# Reading a Nanobody Interface on a YHS Domain

## The site and its chemical problem

The target was a YHS domain-containing protein from Actinomycetes, and the sequence shown may be only one domain of it. Its site posed a mixed problem. Greasy side chains (M36, P69, M70, A73) lay beside a loop, P34 to M40, whose exposed backbone wanted hydrogen-bonding partners, while the acids E28, D65 and E45 offered negative charge. A binder had to cover the grease without leaving the polar groups unsatisfied.

Target sequence: MAHEHNHDHGHEHAHGGHSHTPAAAPGEELAQCPVMPGSMAVKAEAEAAGLVREYEGTTYYLCCDACAPMFDADPAQYVGA

The binder was a nanobody, numbered here sequentially along its chain.

Starting nanobody: QVQLQESGGGLVQPGGSLRLSCAASGSISSNHMMGWYRQTPGNQRELVATINDYYPPFYADSLKGRFTISRENAENTVYLQMNSLKPEDTAIYYCKYYEHNEYGRPAEYWGQGTQVTVSS

A model of the two together, with the target as the first chain:
Amino acid sequence: MAHEHNHDHGHEHAHGGHSHTPAAAPGEELAQCPVMPGSMAVKAEAEAAGLVREYEGTTYYLCCDACAPMFDADPAQYVGA
Amino acid sequence: QVQLQESGGGLVQPGGSLRLSCAASGSISSNHMMGWYRQTPGNQRELVATINDYYPPFYADSLKGRFTISRENAENTVYLQMNSLKPEDTAIYYCKYYEHNEYGRPAEYWGQGTQVTVSS
């Protein structure tokens, strides 16, 4: 069974969708990208691409390669609850 | 899907200015990021600047404050004002659109590129 839209009433958590992009497969974990609120990073892909950052004891997963230089220049600007 | 229409490139003398435009159309999300990259032959595309709805614009350090990115609200158009141009700024400039994606990495769309040539 795939973990598919379990939260199909999950409203705008800064969400959006690319046409034909499925929900994450079982075993793929998502994290909200602090640089693009409304986009998710796939944790394993972010790790493989060097898009993971540690800041003040918290691990952040970035969703795109432009996000890395943005985050690095001023992490405090992007971190929030 | 998103289409990007770039304009404003051309030939300019050192010290001159150009303003690039990129209009996004199609299925535009309410939350997206746009930016500019540039590329010289034989090299990877280099990030120049980004803009989104939540944060101040970002600029690559190599620009030394000579370029400004801005956005026209409600028209999904971004601009890159390039001042004090130098021969080193000669490149193809590409617009990029990042569509947010609640299920994974954002979908990315590129423009066709516009040539900027700075030569005396």

All structures and outcomes here were computed, not measured: each reported effect rests on how a structure prediction model scored the interface. Whether any of these designs really binds is unknown. Each mutant was compared with the template, the best design so far, and replaced it only when predicted to be better.

## The CDR3 tip and the CDR2 face

The first mutant carried G to Y at position 104, near the tip of CDR3, where the binder's glycine only grazed the target's M40 and V42. G to Y at 104, when placed in the template, was predicted to shift binding unfavorably. The new ring packed against A23, L30 and V42, but the pose moved and N101 of the binder lost its backbone hydrogen bonds to S39 and M40. The bulk may have cost more in displaced loop than it earned in packing.

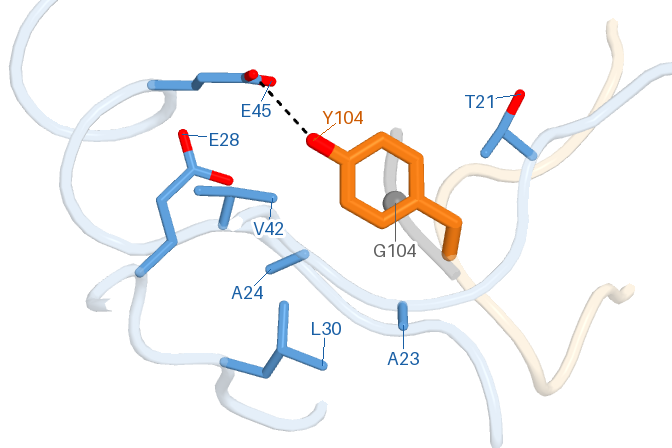
G to Y at position 104, old side chain gray and new one orange, near target residues (blue) including A23, L30 and V42. Only one of the repeated predictions is pictured each time, with dashes for its possible hydrogen bonds; the text goes by what most predictions agree on, which may be fewer bonds.

Next came F to L at position 58 in CDR2, where the phenylalanine packed on the target's P69, M70 and A73. The short version for F to L at 58: likely much worse binding. The model gave no pose reliable enough to read contacts from. Leucine is greasy too, so the loss of the flat aromatic ring probably mattered.

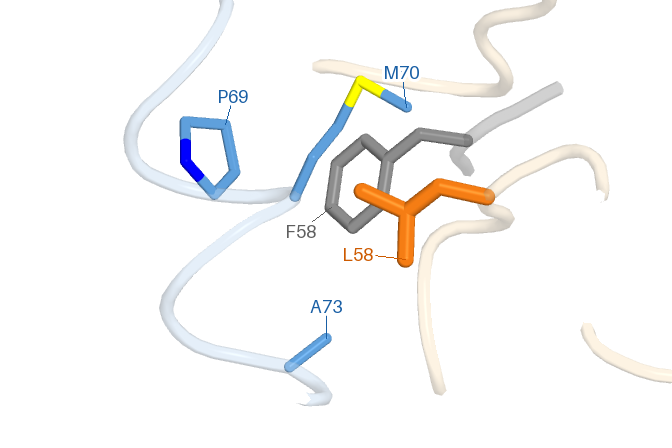
F to L at position 58, beside target residues P69, M70 and A73.

The third mutant paired Y to F at position 98 with H to L at position 100, both in CDR3. Y98 had packed on M36, C64 and A66, and H100 on G38 and S39. From what the model said, the pair likely diminished binding severely. F98 still packed on M36 and C64, and L100 on G38 and S39, yet the pose shifted and N101 again lost its backbone bonds to S39 and M40. Both substitutions removed polar groups, a plausible cause, but the pair could not be split.

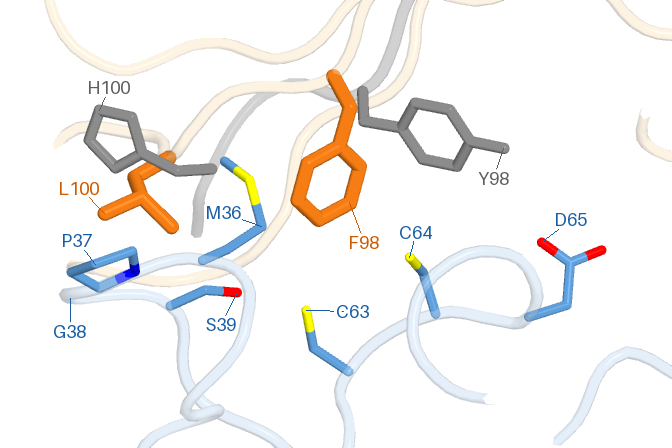
Y to F at position 98 and H to L at position 100, near target residues M36, G38, S39 and C64.

Another pair joined Y to H at position 55 in CDR2 with E to Y at position 102 in CDR3. The side chain of Y55 had hydrogen-bonded to the backbone of P34 and packed on V35, P37, Q77 and Y78; E102 made only light contact with L30, G38 and M40. On the matter of this pair, predicted binding suffered. H55 kept only its packing on Y78, and Y102 just brushed M40. Histidine's smaller ring may have covered too little, though Y102 could share the blame.

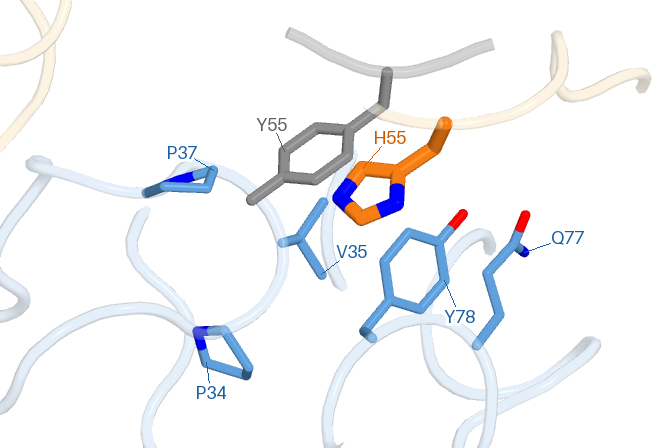
Y to H at position 55, near target residues P34, V35, P37, Q77 and Y78.

## The far end of CDR3

P to R at position 106 replaced a proline that packed on M36, C63 and C64. For the P to R variant, the interface with the target was predicted to bind about as well as before, so the template stayed. R106 hydrogen-bonded to S39 and still packed on C63. R105 added a salt bridge with E28, while N31 lost its hydrogen bond to the backbone of P37. New polar contacts may simply have paid for lost ones.

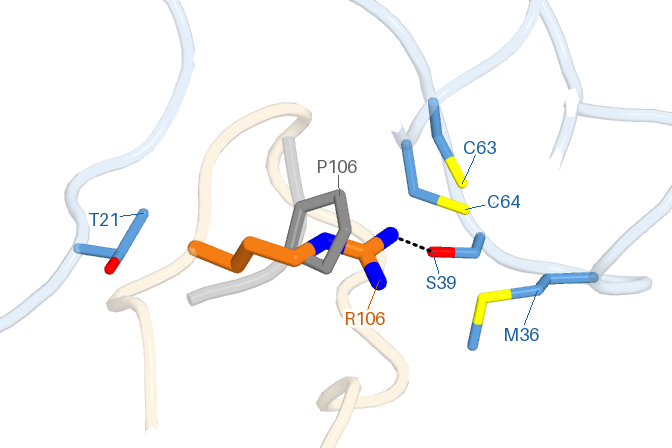
P to R at position 106, near target residues M36, S39, C63 and C64.

The next mutant returned to position 104 with G to F, again replacing a glycine that lightly touched M40 and V42. G to F at 104, placed in the template, was predicted to shift binding unfavorably. F104 packed on T21 and P22, and R105 gained a salt bridge with E28, but the pose shifted and N101's backbone bonds to S39 and M40 disappeared. As with tyrosine here, an added ring seemed to unsettle the loop.

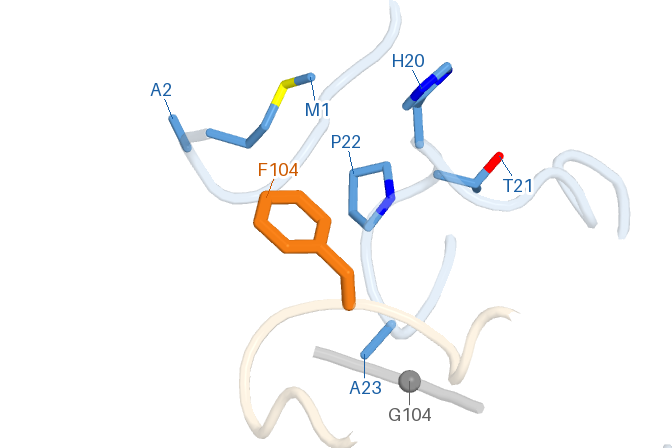
G to F at position 104, near target residues T21, P22 and A23, with the old binder laid onto the new pose.

Then Y to D at position 55 was combined with Y to A at position 103. Y55 held the P34 backbone and its packing partners, as before; Y103, in CDR3, packed on T21, P22 and A23. The short version for this pair: likely far worse binding. No trustworthy pose emerged, so there were no new contacts to interpret. Two aromatic rings had gone at once, which probably stripped away much buried surface, but the shares were unknown.

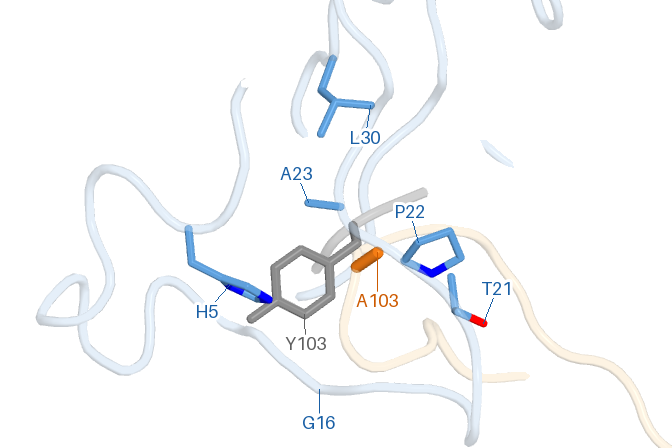
Y to A at position 103, near target residues T21, P22 and A23, with the mutant laid onto the earlier design's pose.

Y to G at position 54 and P to S at position 106 were tried together. Y54 had packed on P37, and P106 on M36, C63 and C64. From what the model said, the pair likely diminished binding. Neither new residue held a lasting contact. N52 and H100 gained hydrogen bonds to the backbones of V35 and P37, but Y55 lost its own to P34. Small side chains probably left greasy surface uncovered; which one mattered more was unclear.

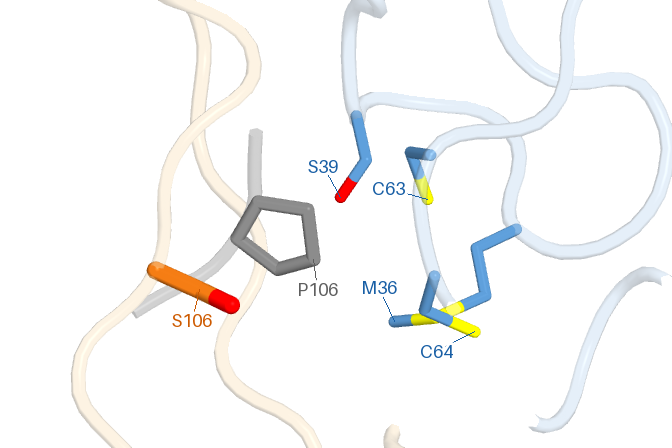
P to S at position 106, near target residues M36, S39, C63 and C64.

## The helix-facing ring and the CDR3 turn

The following mutant combined F to Y at position 58, on P69, M70 and A73, with H to G at position 100, on G38 and S39. On the matter of this pair, predicted binding improved, and both substitutions were carried into a new template. Y58 packed on the same three residues. G100 made only slight contact, while Y103 gained a backbone-to-backbone hydrogen bond with A24. Glycine's flexibility may have helped the loop settle, but the pair was not separated.

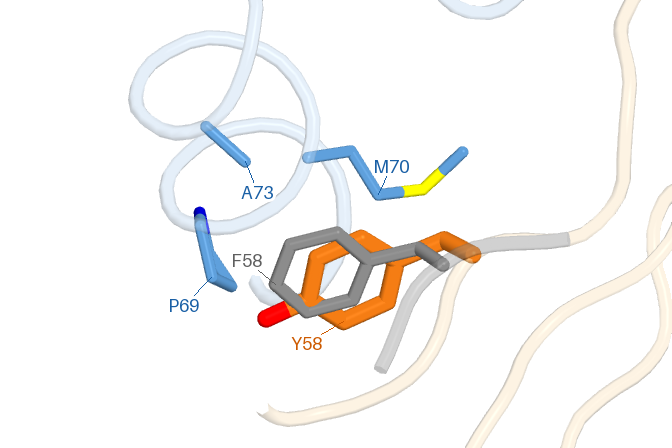
F to Y at position 58, beside target residues P69, M70 and A73.

Y to W at position 98 came with R to Y at position 105. In the new template, Y98 packed on M36, C64 and A66 and hydrogen-bonded to D65, while R105 formed a salt bridge with E45. For this double variant, the interface was predicted to bind no differently, to within a small margin. W98 kept the packing but not the bond to D65. Y105 gave up the salt bridge, packed on A41, V42, E45 and C63, and hydrogen-bonded to the backbone of A46. Added packing may have offset the lost polar contacts.

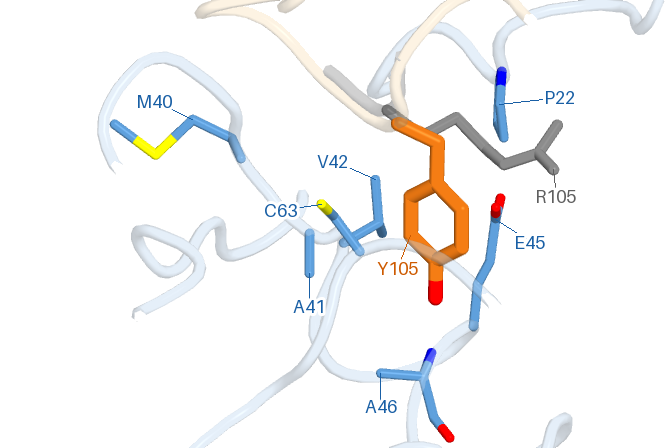
R to Y at position 105, near target residues A41, V42, E45, A46 and C63, with the old binder laid onto the new pose.

G to Y at position 104 was now tried again, in the newer template, where G104 shared a backbone-to-backbone hydrogen bond with M40. G to Y at 104, in this setting, was predicted to shift binding favorably, and the mutant became the template. Y104 kept the bond to M40, packed on P22, A23, A24, E28, L30 and V42, and hydrogen-bonded to E28. This time N101's backbone bonds were not lost, so the ring probably added contact without dislodging the loop.

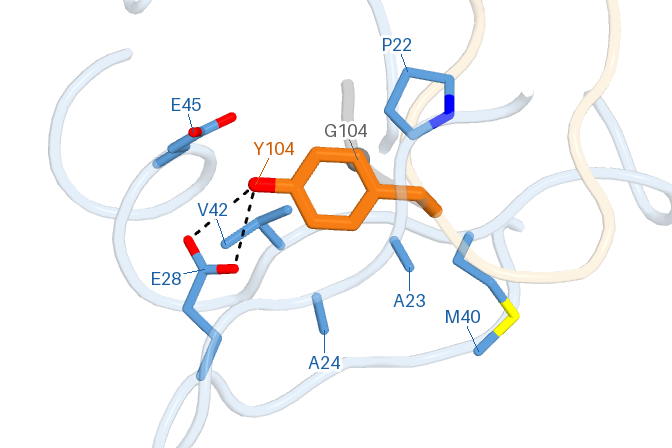
G to Y at position 104 in the newer template, near target residues A23, A24, E28, M40 and V42.

R to W at position 105 again replaced the arginine paired with E45. The short version for R to W at 105: likely little or no change. W105 hydrogen-bonded to E45 and packed widely, from A41 and V42 to L51 and C63, but Y104 lost its hydrogen bond to E28. The broad ring's gains were perhaps cancelled by that loss.

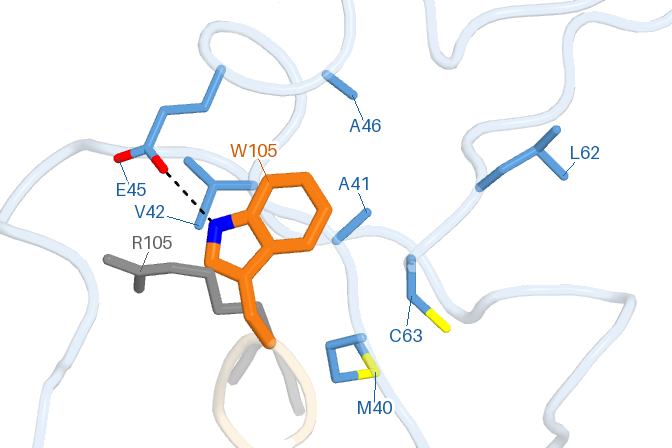
R to W at position 105, near target residues A41, V42, E45, A46 and C63.

G to S at position 100 was joined with N to Q at position 101. G100 hardly touched the target, but N101 was busy: its side chain bonded to the backbone of P22, and its backbone to G38, S39 and M40. From what the model said, the pair likely diminished binding severely. S100 hydrogen-bonded to S39, whereas Q101 kept only faint contacts. Glutamine's longer side chain may have fitted the turn poorly, though S100 could also have contributed.

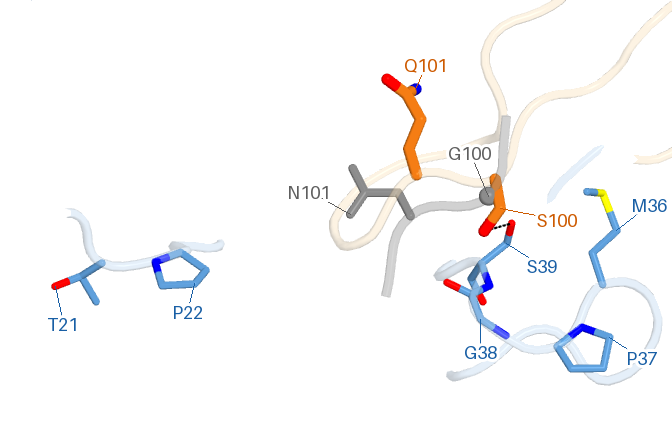
G to S at position 100 and N to Q at position 101, near target residues P22, G38 and S39.

## The M70 and D65 neighborhood, and the loop edges

T to H at position 50, where threonine packed on M70, was paired with Y to F at position 98, where tyrosine packed on M36 and C64. On the matter of this pair, predicted binding suffered badly. H50 packed on A66 and M70, and F98 on M36, C64 and A66, so local packing survived. The pose shifted, however, and N101 lost its bond to the backbone of P22. The bulkier histidine may have pushed the binder out of place, but F98 could not be excluded.

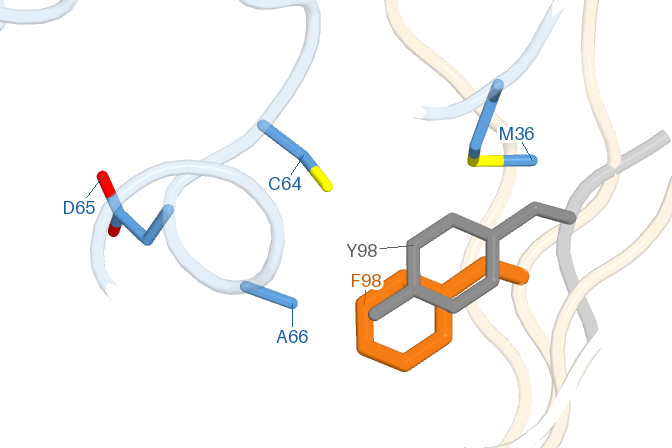
Y to F at position 98, near target residues M36, C64, D65 and A66.

A to K at position 107 changed a CDR3 residue with no lasting target contact. For the A to K variant, the interface was predicted to bind about as before. K107 made no lasting contact either, which fits the small effect.

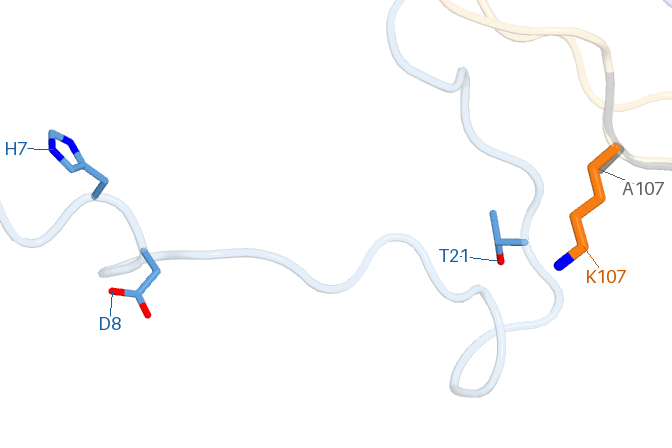
A to K at position 107, with target residues H7, D8 and T21 nearby.

The same A to K at position 107 was then joined with N to S at position 52 in CDR2, where N52 only skimmed V35 and M70. The two substitutions, placed in the template, were predicted to shift binding favorably, and both were carried forward. Neither S52 nor K107 held a lasting contact, but Y54 now packed on M36 as well as P37. Since lysine alone had changed little, serine probably mattered, alone or with lysine; the contacts did not fully explain it.

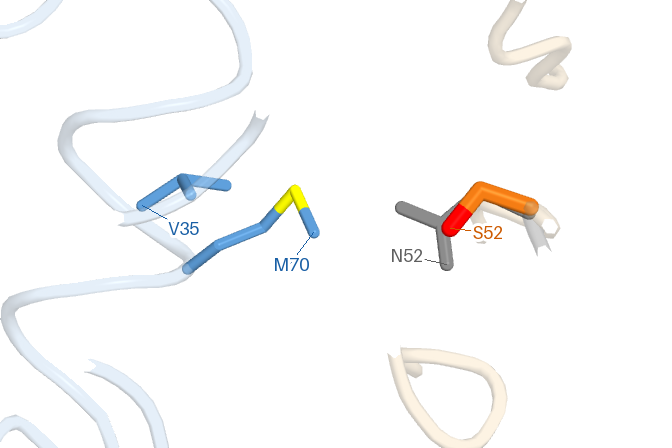
N to S at position 52, near target residues V35 and M70.

## The final interface and its lessons

That last mutant was the best design overall, predicted to bind far better than the starting nanobody.

Final nanobody: QVQLQESGGGLVQPGGSLRLSCAASGSISSNHMMGWYRQTPGNQRELVATISDYYPPYYADSLKGRFTISRENAENTVYLQMNSLKPEDTAIYYCKYYEGNEYYRPKEYWGQGTQVTVSS

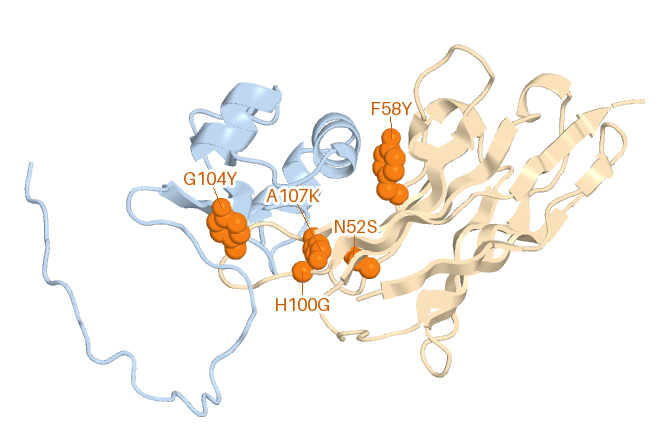
The whole final complex, target pale blue and binder pale orange, with side chains that differ from the start shown as orange spheres.

The predictions favor a binder that lays aromatic rings on this target's greasy surface while CDR3 holds the backbone of the G38 to M40 stretch. At position 58, a flat ring suits P69, M70 and A73: phenylalanine and tyrosine both served, and leucine did not. Tyrosine at 55 looks worth keeping for P34 and its neighbors, although its replacements were tested only in pairs. At 98, tyrosine can both pack and reach D65; phenylalanine appeared only in two poor pairs, while tryptophan was tolerated alongside a change at 105.

Asparagine at 101 seems a sensible anchor, with the caution that glutamine was never tried alone. At 104, tyrosine is favored only in the later template, so a large ring there should be judged together with the loop around it. Position 105 is more forgiving: arginine answers E45 with charge, and aromatic residues did about as well. Position 106 accepted arginine. Glycine at 100 and serine at 52 belong to improved combinations, not proven single gains.

What to avoid, on these predictions, is trimming the rings that cover the grease, or adding bulk that shifts CDR3 off the backbone it holds. One untested weakness remains: the binder's E108 sits near the target's D65, and like charges repel.